Designing a minibinder for adenine phosphoribosyltransferase

A tyrosine on a loop is the landmark of this site on adenine phosphoribosyltransferase from Corynebacterium kroppenstedtii. The starting binder, a helical protein of 91 residues, meets it with helices 1 and 3. All structures and outcomes here are computed rather than measured, with each effect judged by comparing predicted interfaces.

Target sequence: MTDSEYSSAADAVANLVRRVPGFPSEGVVFEDLTPVLADAGAFRLIVDELAEAARSYHADIIGGLDARGFLLGSAVAYQLGLGILAVRKEGKLPPPVFHRGYDLEYGHAALEIPREGLNIQGKNIVLIDDVLATGGTLCASRALLEEAGANVAGLAVILEVEALEGRKRLADLPLTVVGERSE

Starting binder: GAAAKAKEIEKVKALVSVFIRNEYFDLDDDPNATEEALQEFKELGQDLARKVNTYLANAGGKTPAEIEAEVIRLASAIQAQMQDLMKRINQ

Modelled complex:
């Protein structure tokens, strides 16, 4: 086990996140987690905290949101000895699928999971993603998984964009944010 | 009040940033994305940023609700163009 130079996941995120003004376009500040995930000590601290959250919410399965949640969700699932379910953006899976369209503040999007071959009825799923922003994708993922018969037991993310108040849309679920909140 | 307007301006700037970030990842992660498609996306994102900044610079007489509605309208128009771009590269 590599000794970490950071005292916590939040400390690691704060020191390693790369904030890139003007990428991909002017007026945007891109928060790049690549250096955070690439640091072995930081990654272990983050995965440990996400896994503890998922364990405390009694996860049977980890749900990873397309695409940024796959990296974190897979590591968490592996550590806990659980499977990972990829919640996909529409058009990525062969049919038949459960499909959930949802409104965004500025448009529409949709999510899918396979309709066949999954054993998730009655299972506790904890959703993992990198950033909680408006909460729209997380709300839609919850609705999709519940339509398929699962129970969404909680959420865990690295960063929260507090200005977008996504936490309020998900107030009835446990939420863990392991890093510093996005500004 | 002035405090409510400042909070709403912070909120809409965060919304635009998150919108552009998420649409960029959707396109960049698409195996059919070309350099030309990524460049077209960047130009659309820049156009949105310019329109939002121009609107906010002239929003002195606007309420928080009016600011939110107009920024969402601008983002929706650009989102429709980005969806069309995604459809074209997947044909």
């Amino acid at each position: 086990m590599t000794d970490s130079e950071y005292s916590s996941a939040a400390d690691a995120v704060a020191n390693l996140v790369r904030r890139v003004p003007g990428f991909p376009s002017e007026g945007v500040v891109f928060e790049d987690l690549t250096p955070v995930l690439a640091d072995a000590g930081a990654f272990r601290l983050i995965v440990d905290e996400l896994a503890e959250a998922a364990r405390s919410y009694h996860a049977d399965i980890i749900g990873g949101l397309d695409a940024r949640g796959f990296l974190l969700g897979s590591a968490v699932a592996y550590q806990l000895g659980l499977g990972i379910l990829a919640v996909r953006k529409e058009g990525k899976l062969p049919p038949p699928v459960f499909h959930r369209g949802y409104d965004l503040e500025y448009g529409h999007a949709a999510l899918e999971i396979p309709r066949e071959g999954l054993n998730i009825q009655g299972k506790n799923i904890v959703l993992i993603d990198d950033v909680l922003a408006t909460g729209g994708t997380l709300c839609a993922s919850r609705a999709l998984l519940e339509e398929a018969g699962a129970n969404v037991a909680g959420l865990a993310v690295i960063l929260e964009v507090e200005a977008l108040e996504g936490r309020k849309r998900l107030a009835d679920l446990p939420l863990t944010v392991v890093g510093e909140r996005s500004e | 009040g002035a405090a409510a307007k400042a909070k709403e301006i912070e909120k809409v700037k965060a919304l635009v940033s998150v919108f552009i970030r998420n649409e960029y990842f959707d396109l960049d992660d698409d195996p059919n994305a070309t350099e030309e498609a990524l460049q077209e996306f960047k130009e659309l994102g820049q156009d949105l940023a310019r329109k939002v900044n121009t609107y906010l610079a002239n929003a002195g007489g606007k309420t928080p609700a009016e600011i939110e509605a107009e920024v969402i309208r601008l983002a929706s128009a650009i989102q429709a163009q980005m969806q069309d771009l995604m459809k074209r590269i997947n044909q």

Each variant is built on and compared with the baseline, the best design so far. Target residues are labelled as such, and all others belong to the binder.

1. Arg21 in helix 1 forms a salt bridge with target Asp130, and Ala75 in helix 3 rests on target Tyr106. What does Arg21→Ile/Ala75→Gly do? Result: a large predicted gain, and this variant becomes the baseline. Ile21 lies against target Val28 and Phe30, while Gly75 only grazes the tyrosine. Covering that hydrophobic patch probably outweighs losing the salt bridges of Arg21 and Asp29, though neither substitution is tested alone.

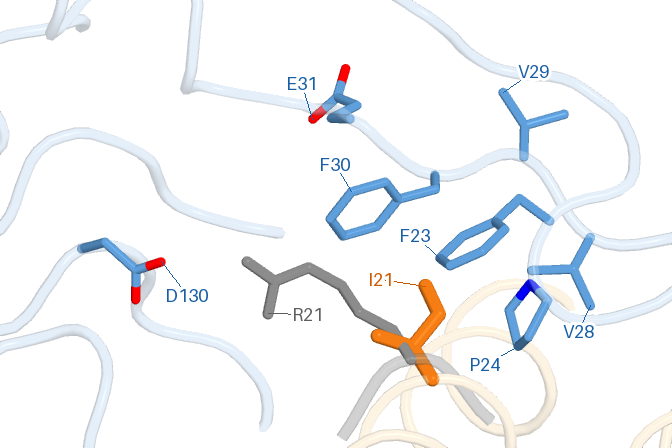
Arg21→Ile, with the old side chain gray, the new one orange, and target residues including Val28, Phe30 and Asp130 blue. Each close-up shows one of several predicted models, with close polar atoms joined by dashes; a bond that most other predictions lack is treated as absent in the text.

2. Leu15 in helix 1 contacts target Glu105, Tyr106 and Leu164, Ile21 covers its patch, and Val16 and Ile72 brush target Tyr106. How does Leu15→Ala/Val16→Leu/Ile21→Met/Ile72→Val fare? Result: it is predicted to bind far worse. Ala15 keeps only target Tyr106, and Met21 only target Phe30. Every replacement is nonpolar, which suggests that size and shape matter as well as hydrophobicity.

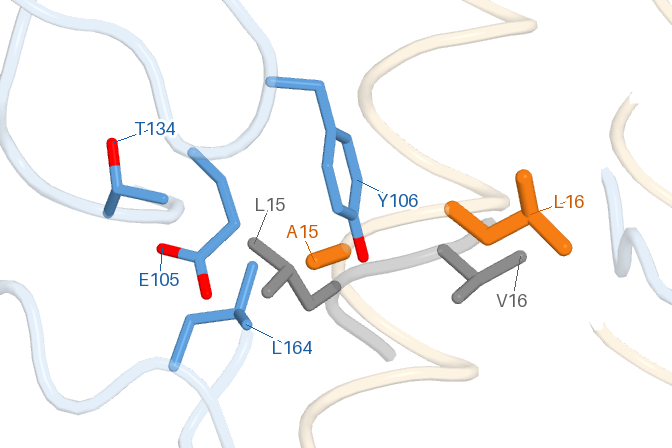
Leu15→Ala and Val16→Leu near target Glu105, Tyr106 and Leu164.

3. Ala14 in helix 1 sits against target Leu164, and Ile21 against target Val28 and Phe30. What follows from Ala14→Val/Ile21→Tyr? Result: a large predicted loss. Val14 still meets target Leu164, but Tyr21 trades target Val28 for target Val29, and Glu10 and Val18 lose packing. The added bulk may shift helix 1 out of position.

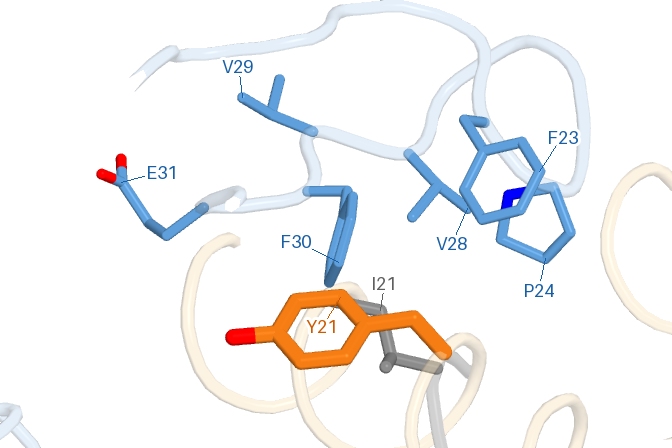
Ile21→Tyr beside target Val28, Val29 and Phe30.

4. Lys11 skims target Ala163 and Leu164, while Leu15 spans target Glu105, Tyr106 and Leu164. Val18 meets target Ala133 and Leu164, and Gln46 in helix 2 meets target Glu26. What about Lys11→Val/Leu15→Asp/Val18→Leu/Gln46→Asn? Result: it is predicted to diminish binding greatly. Asp15 hydrogen-bonds to target Tyr106 but brings a negative charge close to target Glu105, and neither Asp15 nor Leu18 holds target Leu164. Repulsion and lost packing likely outweigh the new contacts of Val11 and Asn46.

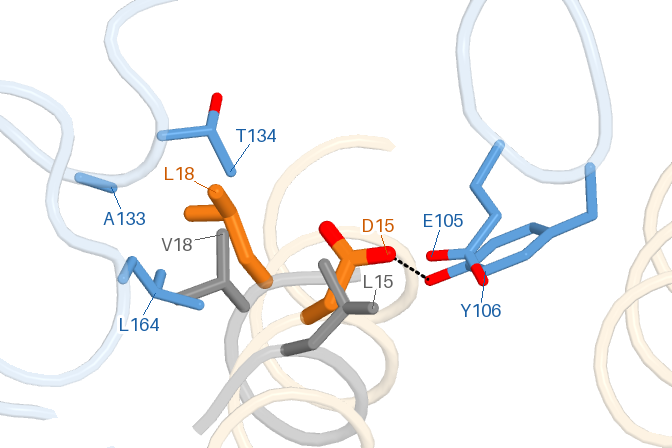
Leu15→Asp and Val18→Leu with target Glu105, Tyr106, Ala133 and Leu164.

5. Ala14 touches target Leu164, Ile20 lies on target Pro24 and Val28, Gln46 meets target Glu26, and Ile72 grazes target Glu105 and Tyr106. How does Ala14→Leu/Ile20→Tyr/Gln46→Leu/Ile72→Arg compare? Result: it is predicted to bind far worse. The binder cannot be placed reliably, so its new contacts are unknown. Crowding at position 14 or 20 is one possible cause.

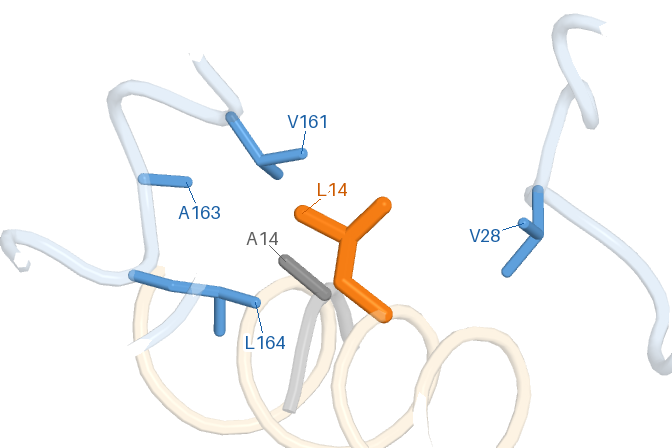
Ala14→Leu near target Val161, Ala163 and Leu164.

6. Lys11 lightly touches target Ala163 and Leu164, and Ala14 nestles against that leucine. What comes of Lys11→Gln/Ala14→Ser? Result: a large predicted loss, again with no trustworthy arrangement of the complex. A polar hydroxyl may be poorly suited to facing a leucine, but no contacts are available to support this.

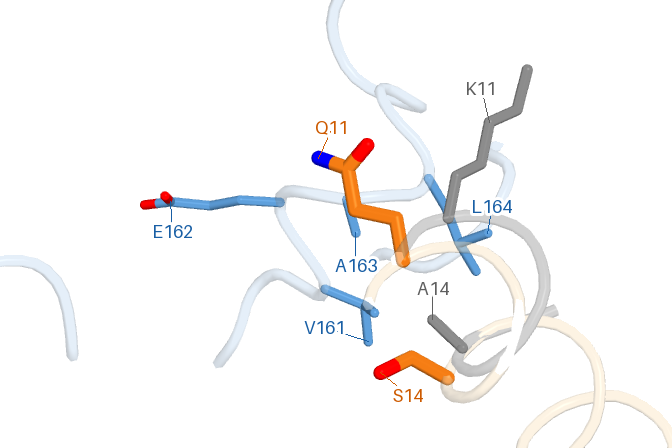
Ala14→Ser and Lys11→Gln, laid onto the earlier design's pose, beside target Ala163 and Leu164.

7. Gln46 leans on target Glu26, in a loop. What happens with Gln46→Gly? Result: it is predicted to bind better and becomes the baseline. Gly46 makes only faint contact with target Ser25 and Glu26. This substitution is isolated, so it earns the credit. Removing the side chain perhaps lets helix 2 sit more comfortably beside the loop.

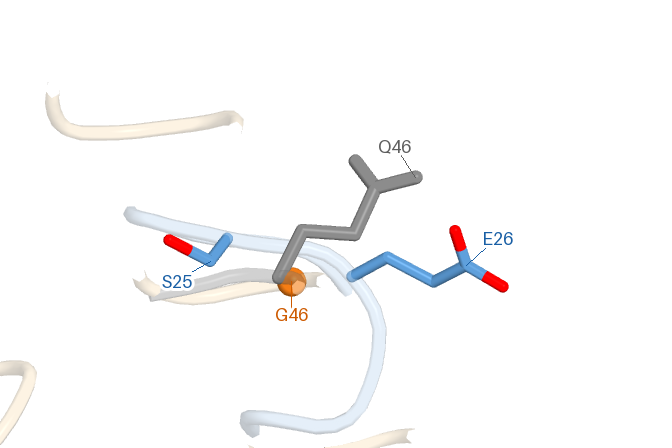
Gln46→Gly next to target Ser25 and Glu26.

8. Tyr24 in helix 1 lies against target Phe23 and Pro24. What is the effect of Tyr24→Gln? Result: a predicted loss. Gln24 keeps target Pro24 but loses target Phe23, while Asn22 and Phe25 gain contact with target Arg68. An aromatic ring probably covers the phenylalanine and proline better than a flexible amide can.

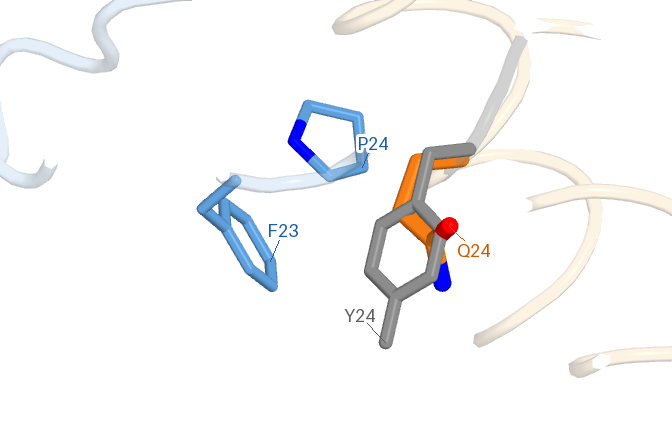
Tyr24→Gln facing target Phe23 and Pro24.

9. In helix 3, the backbone of Val71 hydrogen-bonds to target Tyr106, and Gln79 rests on the same residue. Where does Val71→Tyr/Gln79→Trp lead? Result: predicted binding is about the same, so the baseline stays. Tyr71 adds a hydrogen bond to target Glu105, and Trp79 covers target Tyr106 and Gly107. Leu15, however, loses its packing against target Tyr106, which may cancel the benefit.

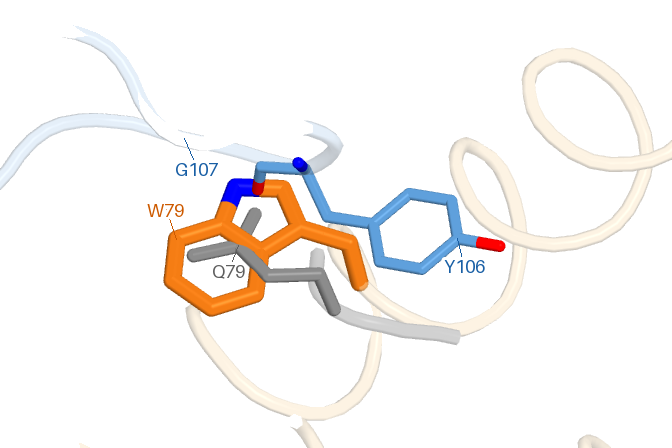
Gln79→Trp beside target Tyr106 and Gly107.

10. Phe19 in helix 1 presses on target Tyr106, Gly45 skims target Ser25 and Glu26, and Ala37 and Gln83 have no consistent target contact. What does Phe19→Leu/Ala37→Gly/Gly45→Ala/Gln83→Leu bring? Result: a large predicted loss. Leu19 still reaches the tyrosine, but Lys42 and Val71 lose their backbone hydrogen bonds to the target, and Ala49 leaves target Gly27. The helices may have shifted, though the responsible substitution cannot be singled out.

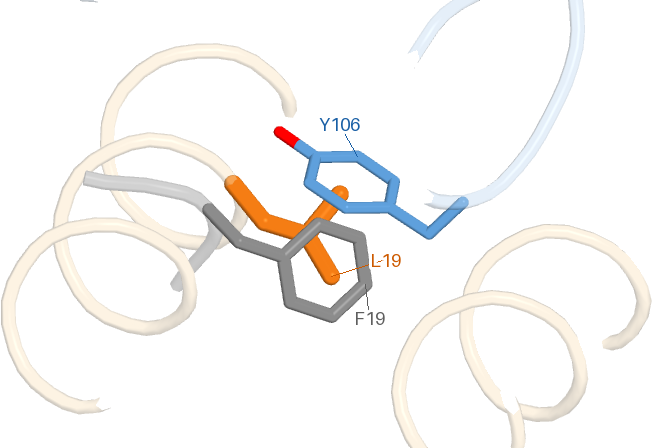
Phe19→Leu against target Tyr106.

11. Tyr24 covers target Phe23 and Pro24. In helix 2, Phe41 grazes target Ser25, the Lys42 backbone hydrogen-bonds to that serine, and Ala49 meets target Gly27. How does Tyr24→Arg/Phe41→Leu/Lys42→Met/Ala49→Leu perform? Result: it is predicted to bind worse. The new residues keep the same partners, so the contacts offer little explanation. Losing the ring at position 24 is a plausible cause, in line with variant 8.

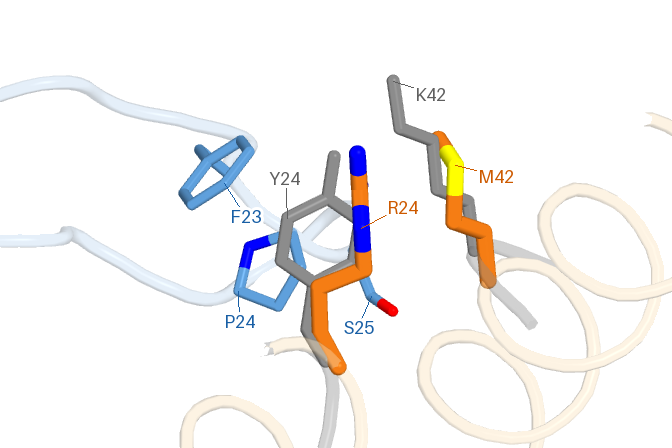
Tyr24→Arg and Lys42→Met with target Phe23, Pro24 and Ser25.

12. Phe19 rests on target Tyr106, which Gly75 just reaches, while Phe41 brushes target Ser25 and Ala49 sits on target Gly27. What about Phe19→Met/Phe41→Met/Ala49→Val/Gly75→Ala? Result: it is predicted to boost binding and is carried forward as the baseline. Met19 keeps the tyrosine, and Val49 lightly touches target Glu26, Gly27 and Val28. Elsewhere, Asn22 hydrogen-bonds to target Arg68, Lys42 meets target Pro24, and Ile72 meets target Glu105. The gain may reflect a better overall fit, perhaps helped by alanine favoring a helix more than glycine does.

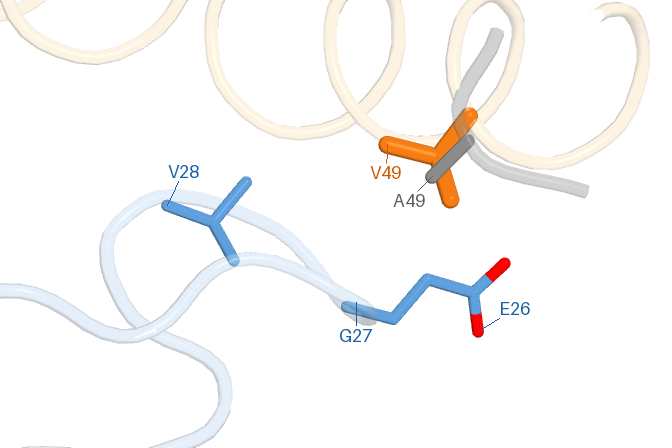
Ala49→Val near target Glu26, Gly27 and Val28.

13. Glu10 in helix 1 contacts target Ala163, and Ile72 now contacts target Glu105. What does Glu10→Tyr/Ile72→Thr do? Result: little predicted change, and the baseline holds. Tyr10 keeps the same partner. Thr72 and Ala75 settle against target Tyr106, but Ser76 loses its hold there and Val18 leaves target Leu164. These exchanges seem to balance.

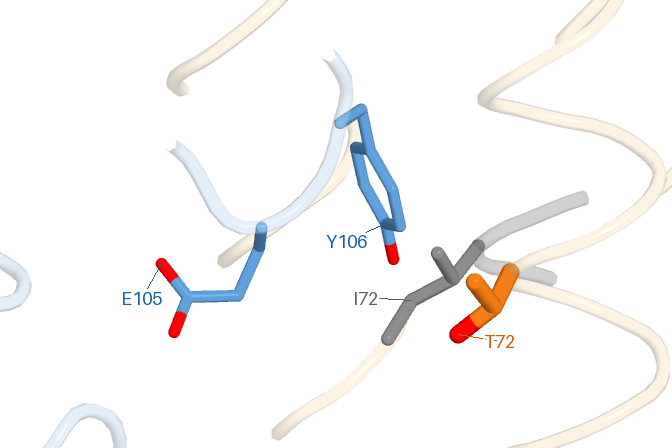
Ile72→Thr beside target Glu105 and Tyr106.

14. Ala14 and Val18 share target Leu164, with Val18 also on target Ala133. Met19 touches target Tyr106, and Arg50 grazes target Glu26. How does Ala14→Phe/Val18→Tyr/Met19→Tyr/Arg50→Tyr turn out? Result: it is predicted to bind far worse. The rings in helix 1 keep the old partners and Phe14 adds target Val161 and Ala163, while Tyr50 has no lasting contact and Ser76 loses packing. Contacts alone hardly explain the size of the loss, but the rings may be too bulky for a close fit.

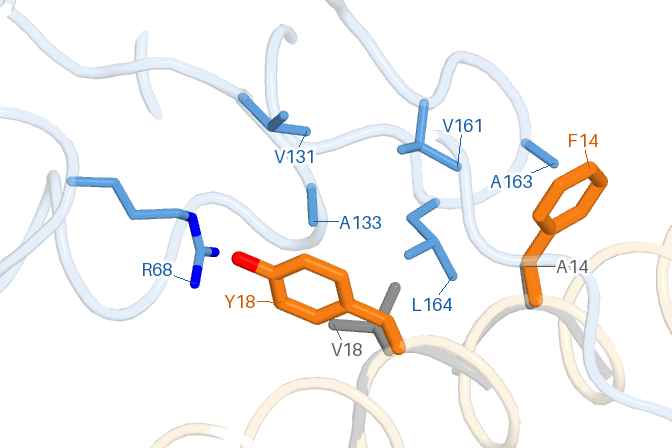
Val18→Tyr and Ala14→Phe among target Ala133, Val161, Ala163 and Leu164.

15. Ala75 makes only glancing contact with target Tyr106. What follows from Ala75→Met? Result: predicted binding is essentially level, and alanine stays. Met75 does lie against the tyrosine, but the cost of ordering a flexible side chain may offset the added contact.

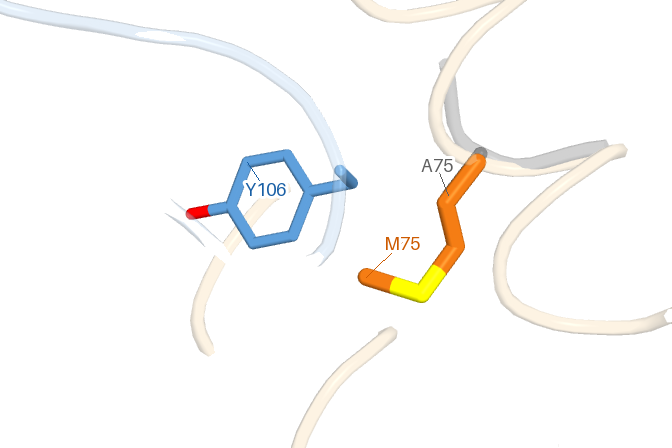
Ala75→Met next to target Tyr106.

16. Lys7, early in helix 1, forms a salt bridge with target Glu165. What happens with Lys7→Tyr? Result: it is predicted to bind about as well, leaving the baseline in place. Tyr7 hydrogen-bonds to target Glu165 and to the backbone of target Ala163, apparently a fair exchange for the salt bridge.

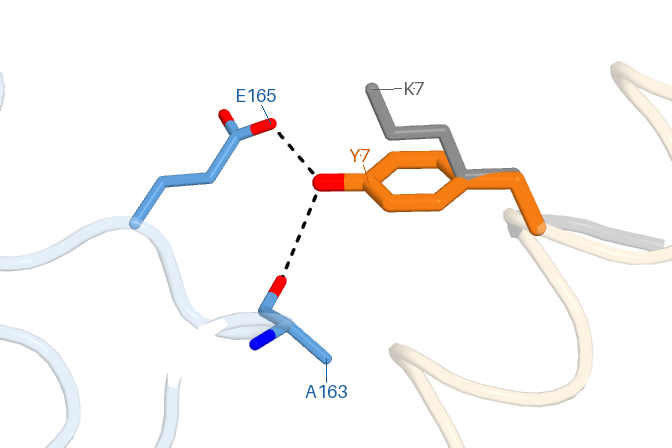
Lys7→Tyr with target Ala163 and Glu165.

The best design is variant 12, which has a confidently modelled interface and is predicted to bind far better than the start. It carries Phe19→Met/Arg21→Ile/Phe41→Met/Gln46→Gly/Ala49→Val, with position 75 back at its original alanine.

Final binder: GAAAKAKEIEKVKALVSVMIINEYFDLDDDPNATEEALQEMKELGGDLVRKVNTYLANAGGKTPAEIEAEVIRLASAIQAQMQDLMKRINQ

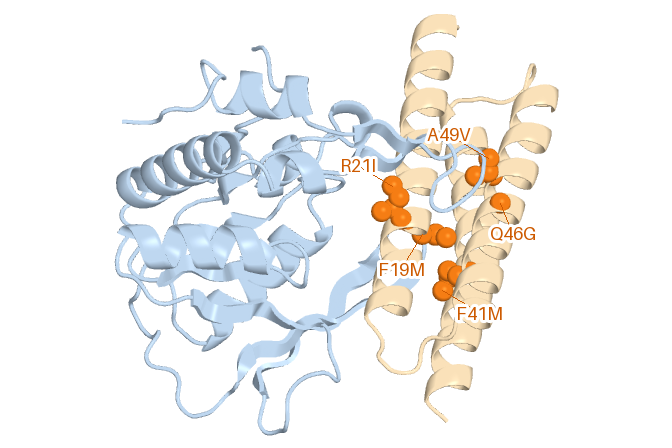
The whole final complex, with the target pale blue, the binder pale orange, and side chains that differ from the start as orange spheres.

The predictions favor a binder whose helix 1 presents closely fitted nonpolar side chains. Ala14, Leu15 and Val18 gather around target Leu164, Ile20 lies on target Pro24 and Val28, and Ile21 covers target Val28 and Phe30. These preferences come from combined substitutions. Single substitutions support aromatic Tyr24 over glutamine beside target Phe23, and glycine over glutamine at position 46.

The favored design also surrounds target Tyr106 with Leu15, Met19, Ser76 and Gln79. Its polar contacts link Lys7 to target Glu165, Asn22 to target Arg68, Asp26 to target Lys89, and the Lys42 backbone to target Ser25. Larger residues at positions 7, 10, 71, 75 and 79 are tolerated but bring no predicted gain. The predictions argue against bulky or polar replacements for Ala14, a small or acidic residue at 15, extra bulk at 18, and arginine, methionine or tyrosine in place of Ile21.